The target is a PEGA domain-containing protein from a Myxococcales bacterium.

Target sequence: MAESRVTLRFEKPSFMLPGSNLVVTLDGQQVFCGDFTTGFETTLDVPPGAHLVTTQIQLGIVRNRTVEVTLEAGRHTVIILQYSRFWGNFTKKPQVFVE

Starting minibinder sequence: NDEEEDGLPPELVTLIFLIEMSQTAAYVRENPDLSPGERRAIADFVRDPTERLVAFLERKAAQQ

Predicted structure:
């Protein structure tokens, strides 16, 4: 079965100083660990089907989010993670685009 | 989206709001040379979550 290509992207937040840690995993594999305020983008090839994206942010208190995404064989999916400054966590439904 | 975490306790939502606002306050403190456009953007960025918090707390009080 053909692999699937996935890009995970988080745009840097506005009006925040560095000092908060963000860890992002795909199926338990760390794909980012660093400052929340830098943003990030990473691209990798994974099997098609269901995958779990987990975010953990340390900003005052620790917040976690796990979302499921389904990836199509032979396609490139871009997942834009979005952070809510009101709820203090990544949203339950990221933006997803298939290229 | 006001529905995203509607089940959170009001005191936790308030704590999160204060944590988030403290980050923006720290940013303003450390960046005294903000442009007029940046100041306006920050004012909106403070106003909108504040209005959402008030509406959220009022809604929760009405449910008691």
């Amino acid at each position: 079965m053909a692999e699937s290509r996935v890009t995970l992207r988080f745009e840097k937040p506005s009006f925040m100083l560095p000092g908060s840690n963000l860890v992002v995993t795909l199926d338990g594999q760390q794909v980012f660990c660093g400052d929340f305020t830098t943003g990030f983008e990473t691209t990798l090839d994974v099997p098609p089907g269901a995958h779990l994206v987990t975010t953990q942010i340390q900003l005052g208190i620790v917040r976690n989010r796990t979302v499921e995404v389904t990836l199509e064989a032979g396609r490139h999916t871009v997942i834009i993670l979005q952070y809510s400054r009101f709820w203090g966590n990544f949203t339950k439904k990221p933006q997803v685009f298939v290229e | 989206n006001d529905e995203e975490e509607d089940g959170l306790p009001p005191e936790l939502v308030t704590l999160i709001f204060l944590i988030e606002m403290s980050q923006t306050a720290a940013y303003v403190r450390e960046n005294p040379d903000l442009s007029p456009g940046e100041r306006r953007a920050i004012a909106d960025f403070v106003r909108d979550p504040t209005e959402r918090l008030v509406a959220f707390l009022e809604r929760k009080a009405a449910q008691q």

All structures and binding outcomes here are computed predictions, and none is a laboratory measurement.

## Trial 1: Leu53Val

What happens when Leu53Val puts a shorter side chain in the binder's second helix?

Result: The variant scores below the starting design, which is kept. Leu53 only grazes the target's Phe86, whereas valine packs against it, so the contacts do not explain the loss. Leucine may simply fit the binder's own helix better.

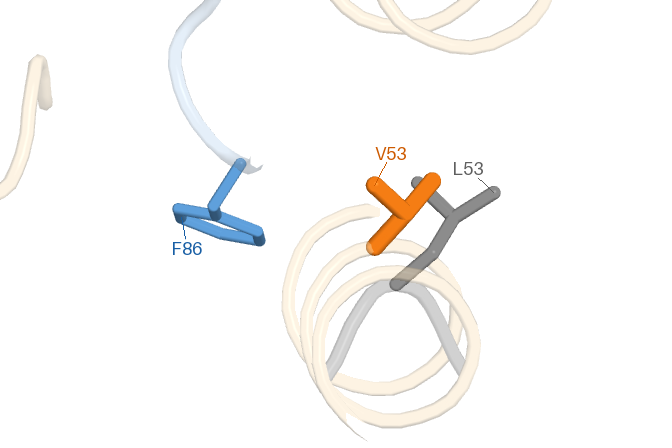
Leu53Val beside the target's Phe86, with the old side chain gray, the new one orange and target residues blue. Only one of the repeated predictions is pictured each time, with dashes for its possible hydrogen bonds; only those that persist from model to model count as bonds in the text.

## Trial 2: Ile16Gln and Ile19Gln

How does the first helix take two polar substitutions, Ile16Gln and Ile19Gln?

Result: The pair ranks far lower and is dropped. Ile16 rests on the target's Trp87, and Ile19 on its Leu59, Gly60 and Ile61. With the glutamines, no reliable bound structure emerges. Polar amides probably cover these greasy surfaces poorly, though either change could be responsible.

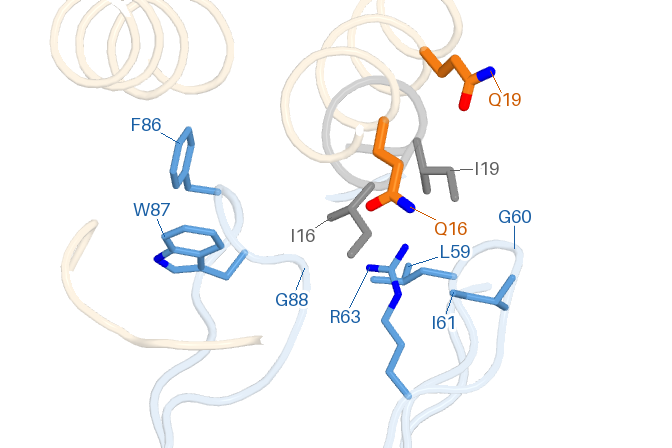
Ile16Gln and Ile19Gln with target residues including Leu59, Ile61 and Trp87.

## Trial 3: Thr24Ile

Does it matter if Thr24Ile, in the first helix, trades a hydroxyl for hydrocarbon?

Result: This change is predicted to destabilize the complex severely, and threonine stays. Thr24 hydrogen-bonds to the target's Arg85 and to the backbone of its Phe15. Isoleucine's side chain can make neither bond, which may be why the variant's placement becomes uncertain.

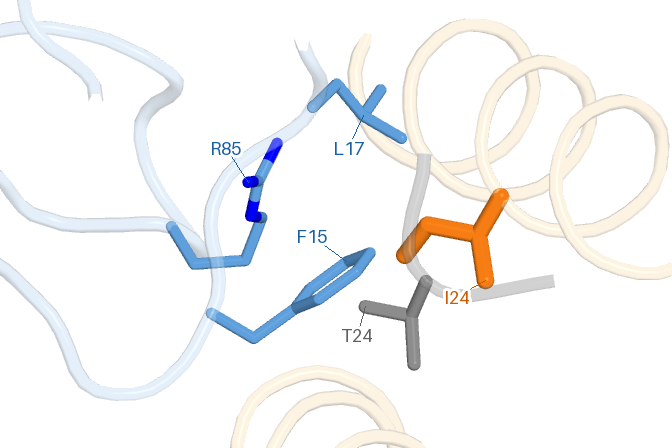
Thr24Ile near the target's Phe15, Leu17 and Arg85.

## Trial 4: Glu5Met

What does removing a charge from the binder's N-terminal loop with Glu5Met do?

Result: It is predicted to diminish binding and is not kept. Methionine packs on the target's Trp87 as glutamate does, but loses the salt bridge to its Arg65. The binder's neighboring Glu4 also gives up contacts with the target's Trp87, Thr91 and Lys92. The charge seems to help anchor this loop, and new packing along the helices does not compensate.

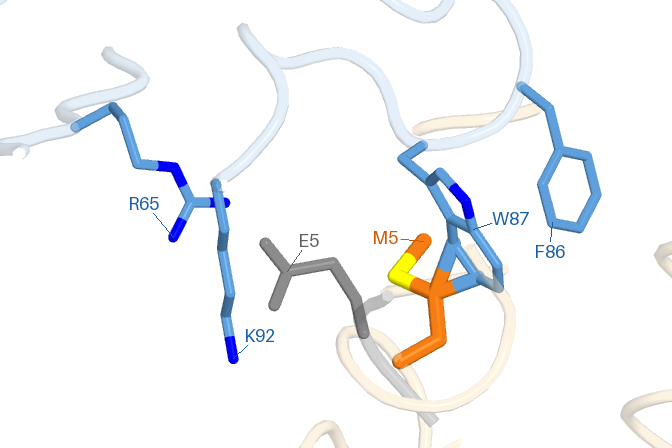
Glu5Met with the target's Arg65, Phe86, Trp87 and Lys92.

## Trial 5: Thr24Tyr

How does Thr24Tyr fare, with a hydroxyl carried on an aromatic ring?

Result: It scores far below the starting design and is discarded. As with isoleucine, the binder cannot be placed with confidence. Tyrosine's hydroxyl sits much farther from the helix, probably too far to reproduce threonine's bonds to the target's Phe15 and Arg85. Both substitutions suggest that this site needs a small polar side chain.

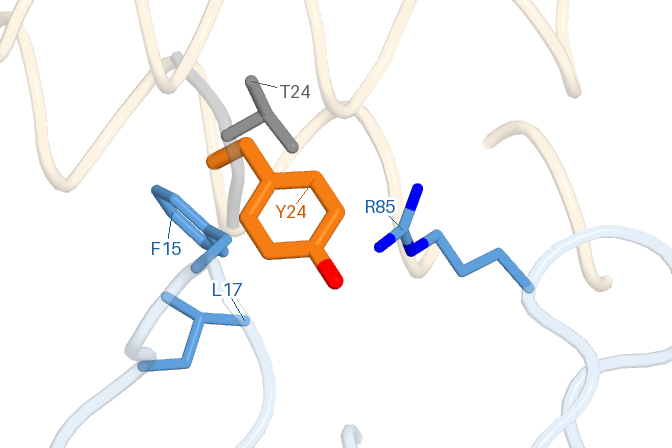
Thr24Tyr near the target's Phe15, Leu17 and Arg85.

## Trial 6: Glu20Ser

What follows when Glu20Ser makes a first-helix side chain short and neutral?

Result: The variant ranks about level with the starting design, which remains in place. Glu20 packs on the target's Tyr83 and Arg85, hydrogen-bonds to both and forms a salt bridge with the arginine. Serine merely brushes Arg85. That network looks dispensable, although new packing of the binder's Ile16 on the target's Ile61 may offset some loss.

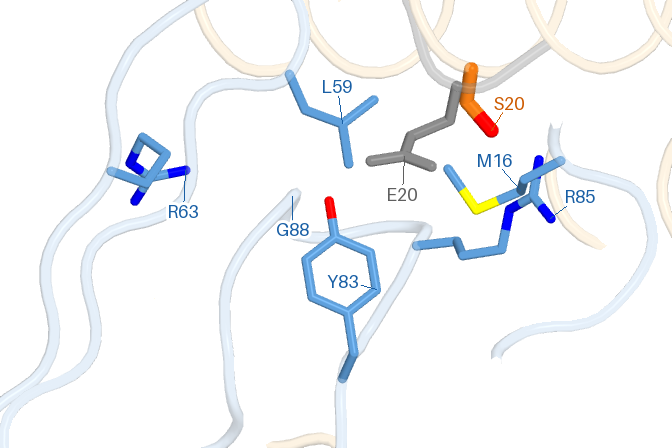
Glu20Ser with target residues including Tyr83 and Arg85.

## Trial 7: Glu20Gln and Tyr27Trp

What do an amide and a larger ring, Glu20Gln and Tyr27Trp, do together in the first helix?

Result: The pair is predicted to boost binding, and both changes enter the best design so far. Gln20 gives up the salt bridge but still hydrogen-bonds to the target's Tyr83 and Arg85. Trp27 lies on the target's Phe15, Met16 and Leu17, as tyrosine does, and may cover this hydrophobic patch more fully. This trial alone cannot divide the credit.

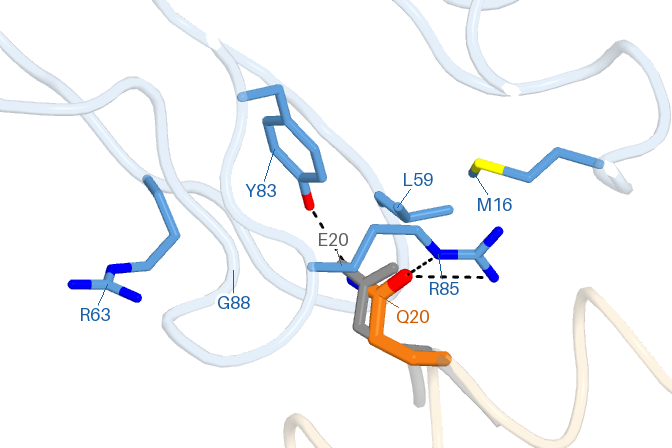
Glu20Gln with target residues including Tyr83 and Arg85.

## Trial 8: Leu53Tyr

How does the second helix respond to an aromatic ring through Leu53Tyr?

Result: The variant ranks lower than the best design so far, so leucine stays. Tyrosine makes only glancing contact with the target's Phe86, just like leucine. The binder's Val13 loses its packing on Phe86, and hydrogen bonds shift along the N-terminal loop. Since both a smaller and a larger residue do worse, leucine's shape may suit the binder's own packing.

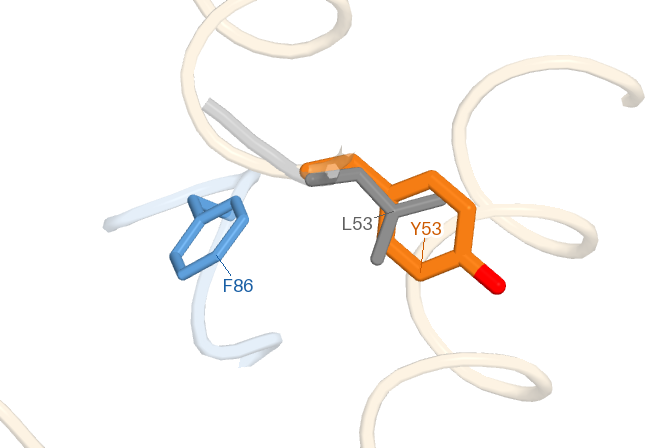
Leu53Tyr beside the target's Phe86.

## Trial 9: Leu8Glu and Trp27Tyr

What if Leu8Glu adds a charge to the N-terminal loop while Trp27Tyr restores the original ring?

Result: Together they are predicted to diminish binding sharply, and neither is kept. Leu8 lies at the fringe of the target's Arg63 and Trp87, whereas glutamate forms a salt bridge with the first and packs on the second. Tyr27 touches the same residues as tryptophan. However, the binder's Ile19 loses the target's Leu59, and its Gln20 loses a backbone hydrogen bond to the target's Arg85. A new salt bridge does not guarantee a better design.

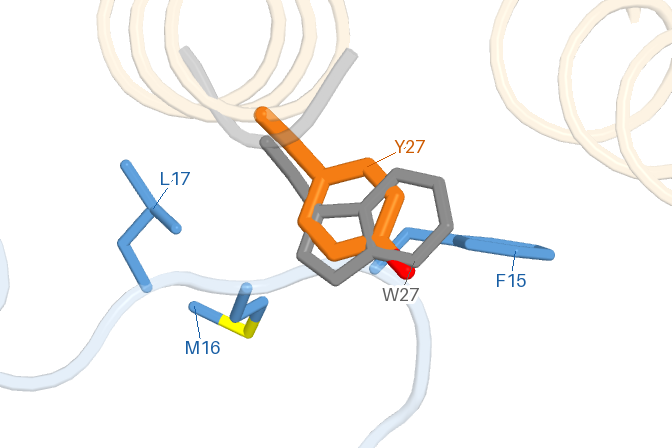
Trp27Tyr with the target's Phe15, Met16 and Leu17.

## Trial 10: Trp27Tyr

What does Trp27Tyr do on its own?

Result: It scores below the best design so far, and tryptophan is retained. Both rings contact the target's Phe15, Met16 and Leu17, so tryptophan's advantage plausibly comes from its broader surface. This supports a contribution from Trp27 in trial 7. The drop is smaller than in trial 9, suggesting that Leu8Glu adds a cost there.

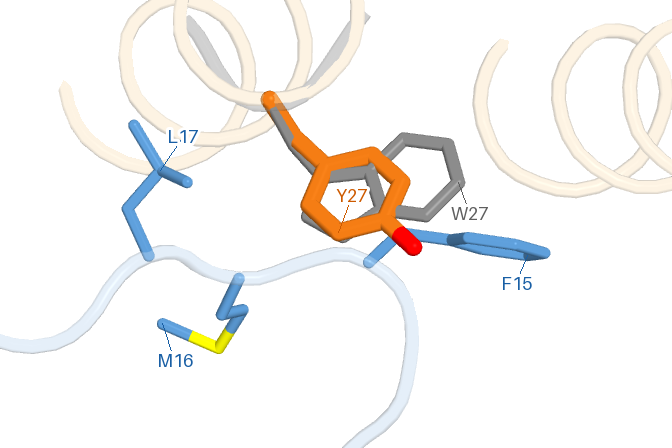
Trp27Tyr alone, with the target's Phe15, Met16 and Leu17.

## Trial 11: Pro49Gln

What comes of Pro49Gln, which replaces a proline within the second helix?

Result: The change is predicted to stabilize the complex and joins the best design so far. Proline scarcely reaches the target's Phe86, while glutamine packs against it and hydrogen-bonds to its backbone. Removing proline may also make the helix more regular. Elsewhere, the binder's Asp2 gains hydrogen bonds to the target's Ser84 and Trp87, and its Glu3 gains one to Trp87, though its Phe45 loses the target's Phe15.

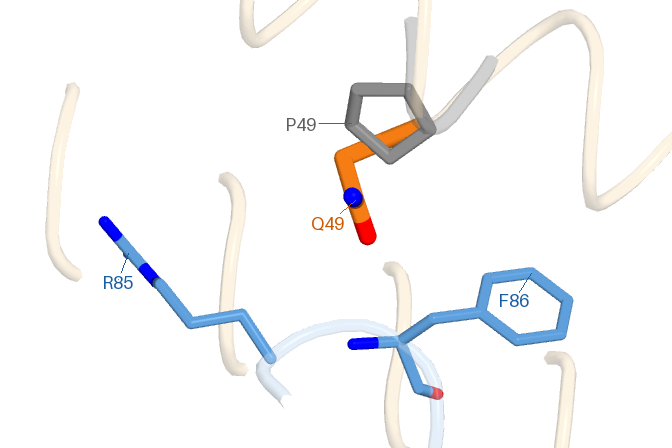
Pro49Gln with the target's Arg85 and Phe86.

## Trial 12: Ile16Phe and Ile19Leu

How do different hydrophobic shapes, Ile16Phe and Ile19Leu, perform in the first helix?

Result: The variant ranks far lower, and both isoleucines stay. Phe16 keeps the target's Ile61 and Trp87 and also reaches Arg63 and Gly88. Leu19, however, loses Ile61 and only skims Leu59 and Gly60. The binder's Gln20 also loses hydrogen bonds to the target's Tyr83 and Arg85. Shape appears to matter as well as hydrophobicity, but neither change is tested alone.

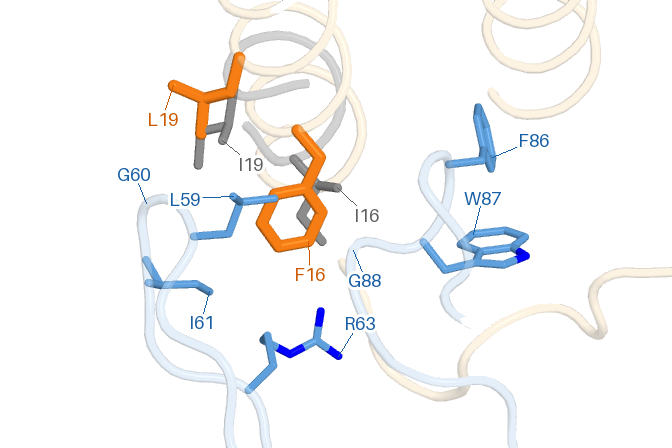
Ile16Phe and Ile19Leu with target residues including Leu59, Ile61, Arg63 and Trp87.

## Trial 13: Gln49Arg and Leu53Gly

What is the effect of Gln49Arg and Leu53Gly, a turn apart in the second helix?

Result: The pair is predicted to destabilize the complex greatly and is set aside. No dependable binding arrangement is found. Arginine may disrupt glutamine's hydrogen bond and packing at the target's Phe86, while glycine removes leucine's side chain and tends to weaken helices. Either or both could cause the loss.

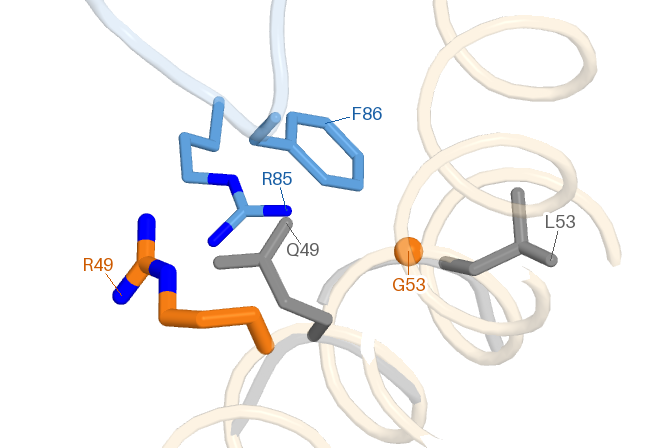
Gln49Arg and Leu53Gly laid onto the earlier design's pose, with the target's Arg85 and Phe86.

## Trial 14: Asp2Pro

How does stiffening the N-terminal loop with Asp2Pro play out?

Result: The variant scores far below the best design so far and is dropped. Asp2 hydrogen-bonds to the target's Ser84 and Trp87, and proline has no polar side chain to do the same. Losing those bonds may explain why the modelled complex becomes unreliable.

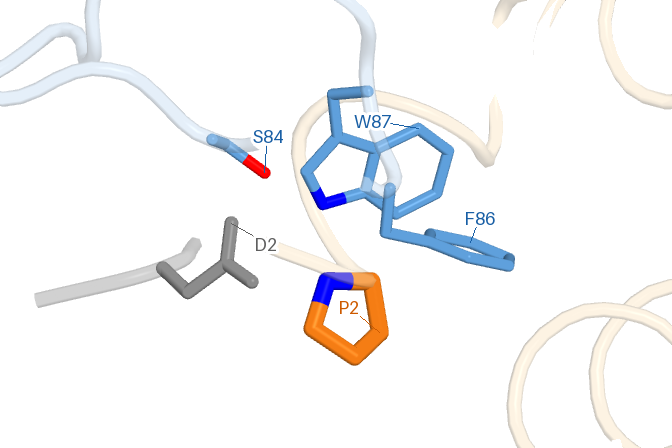
Asp2Pro laid onto the earlier design's pose, with the target's Ser84, Phe86 and Trp87.

## Trial 15: Asn1Pro and Leu8Gln

What happens when Asn1Pro and Leu8Gln alter the same loop together?

Result: Predicted binding is essentially unchanged, and the pair is not adopted. Asn1 lightly touches the target's Gln82 and Thr91, while proline makes no lasting contact. Gln8 packs on the target's Trp87 as leucine does. The binder's Asp2 and Glu3 lose some polar contacts as its Glu4 gains contacts with the target's Lys92, so the loop seems able to exchange one hold for another.

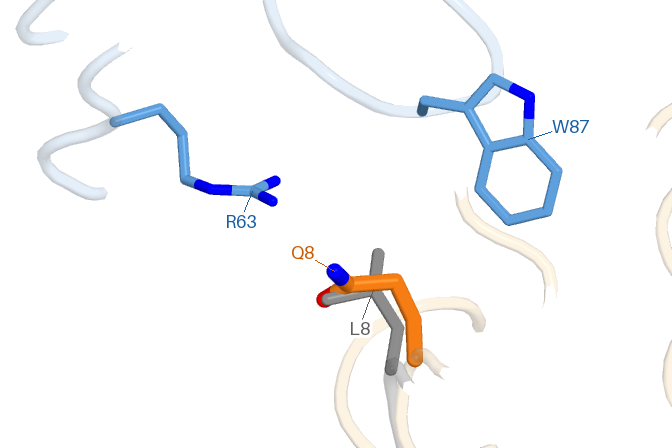
Leu8Gln with the target's Arg63 and Trp87.

## Trial 16: Asp2Glu

What does Asp2Glu do, keeping the loop's charge while lengthening the side chain by one carbon?

Result: It ranks far lower, and aspartate stays. As with proline, the binder has no trustworthy placement. Charge alone seems insufficient, and aspartate's short reach may suit the target's Ser84 and Trp87. Yet trial 15 loses the Ser84 bond without penalty, so these contacts do not fully explain the drop.

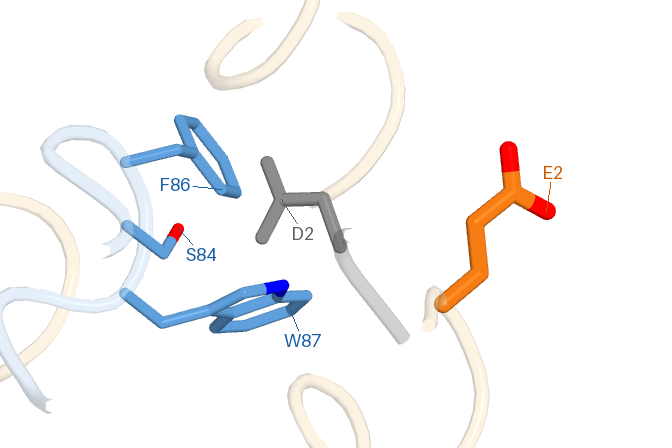
Asp2Glu laid onto the earlier design's pose, with the target's Ser84, Phe86 and Trp87.

## What this target wants

The best design overall comes from trial 11 and carries Glu20Gln, Tyr27Trp and Pro49Gln. It ranks far higher than the starting design, and its interface is predicted with confidence.

Final sequence: NDEEEDGLPPELVTLIFLIQMSQTAAWVRENPDLSPGERRAIADFVRDQTERLVAFLERKAAQQ

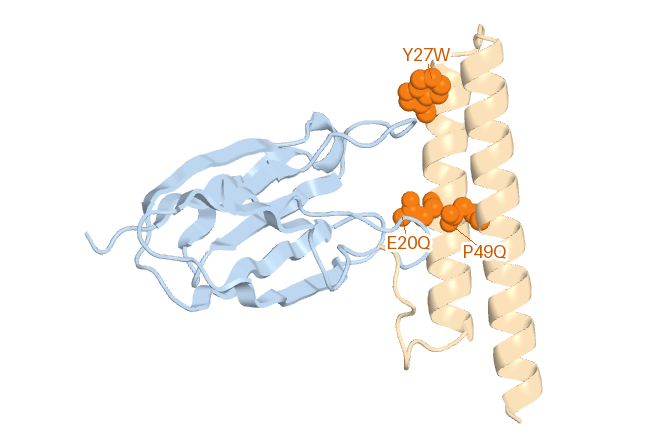
The final complex, with the target pale blue, the binder pale orange and side chains that differ from the start as orange spheres.

The predictions favor well-fitted hydrophobic side chains along the binder's first helix. Ile16 and Ile19, tested only as a pair, cover the target's Trp87 and its loop from Leu59 to Ile61. Trp27 is preferred to tyrosine over the target's Phe15, Met16 and Leu17.

They also favor polar groups with the appropriate reach: Thr24 between the target's Phe15 backbone and Arg85, Gln49 at its Phe86 backbone, Asp2 by its Ser84 and Trp87, and Glu5 opposite its Arg65. Binder position 20 is more forgiving and needs no negative charge.

The predictions argue against large side chains at binder position 24, against replacing the isoleucine pair, Asp2 or Leu53, and against removing the charge at position 5. They also caution against judging a change by its new contacts alone, since it can cost others elsewhere in the interface.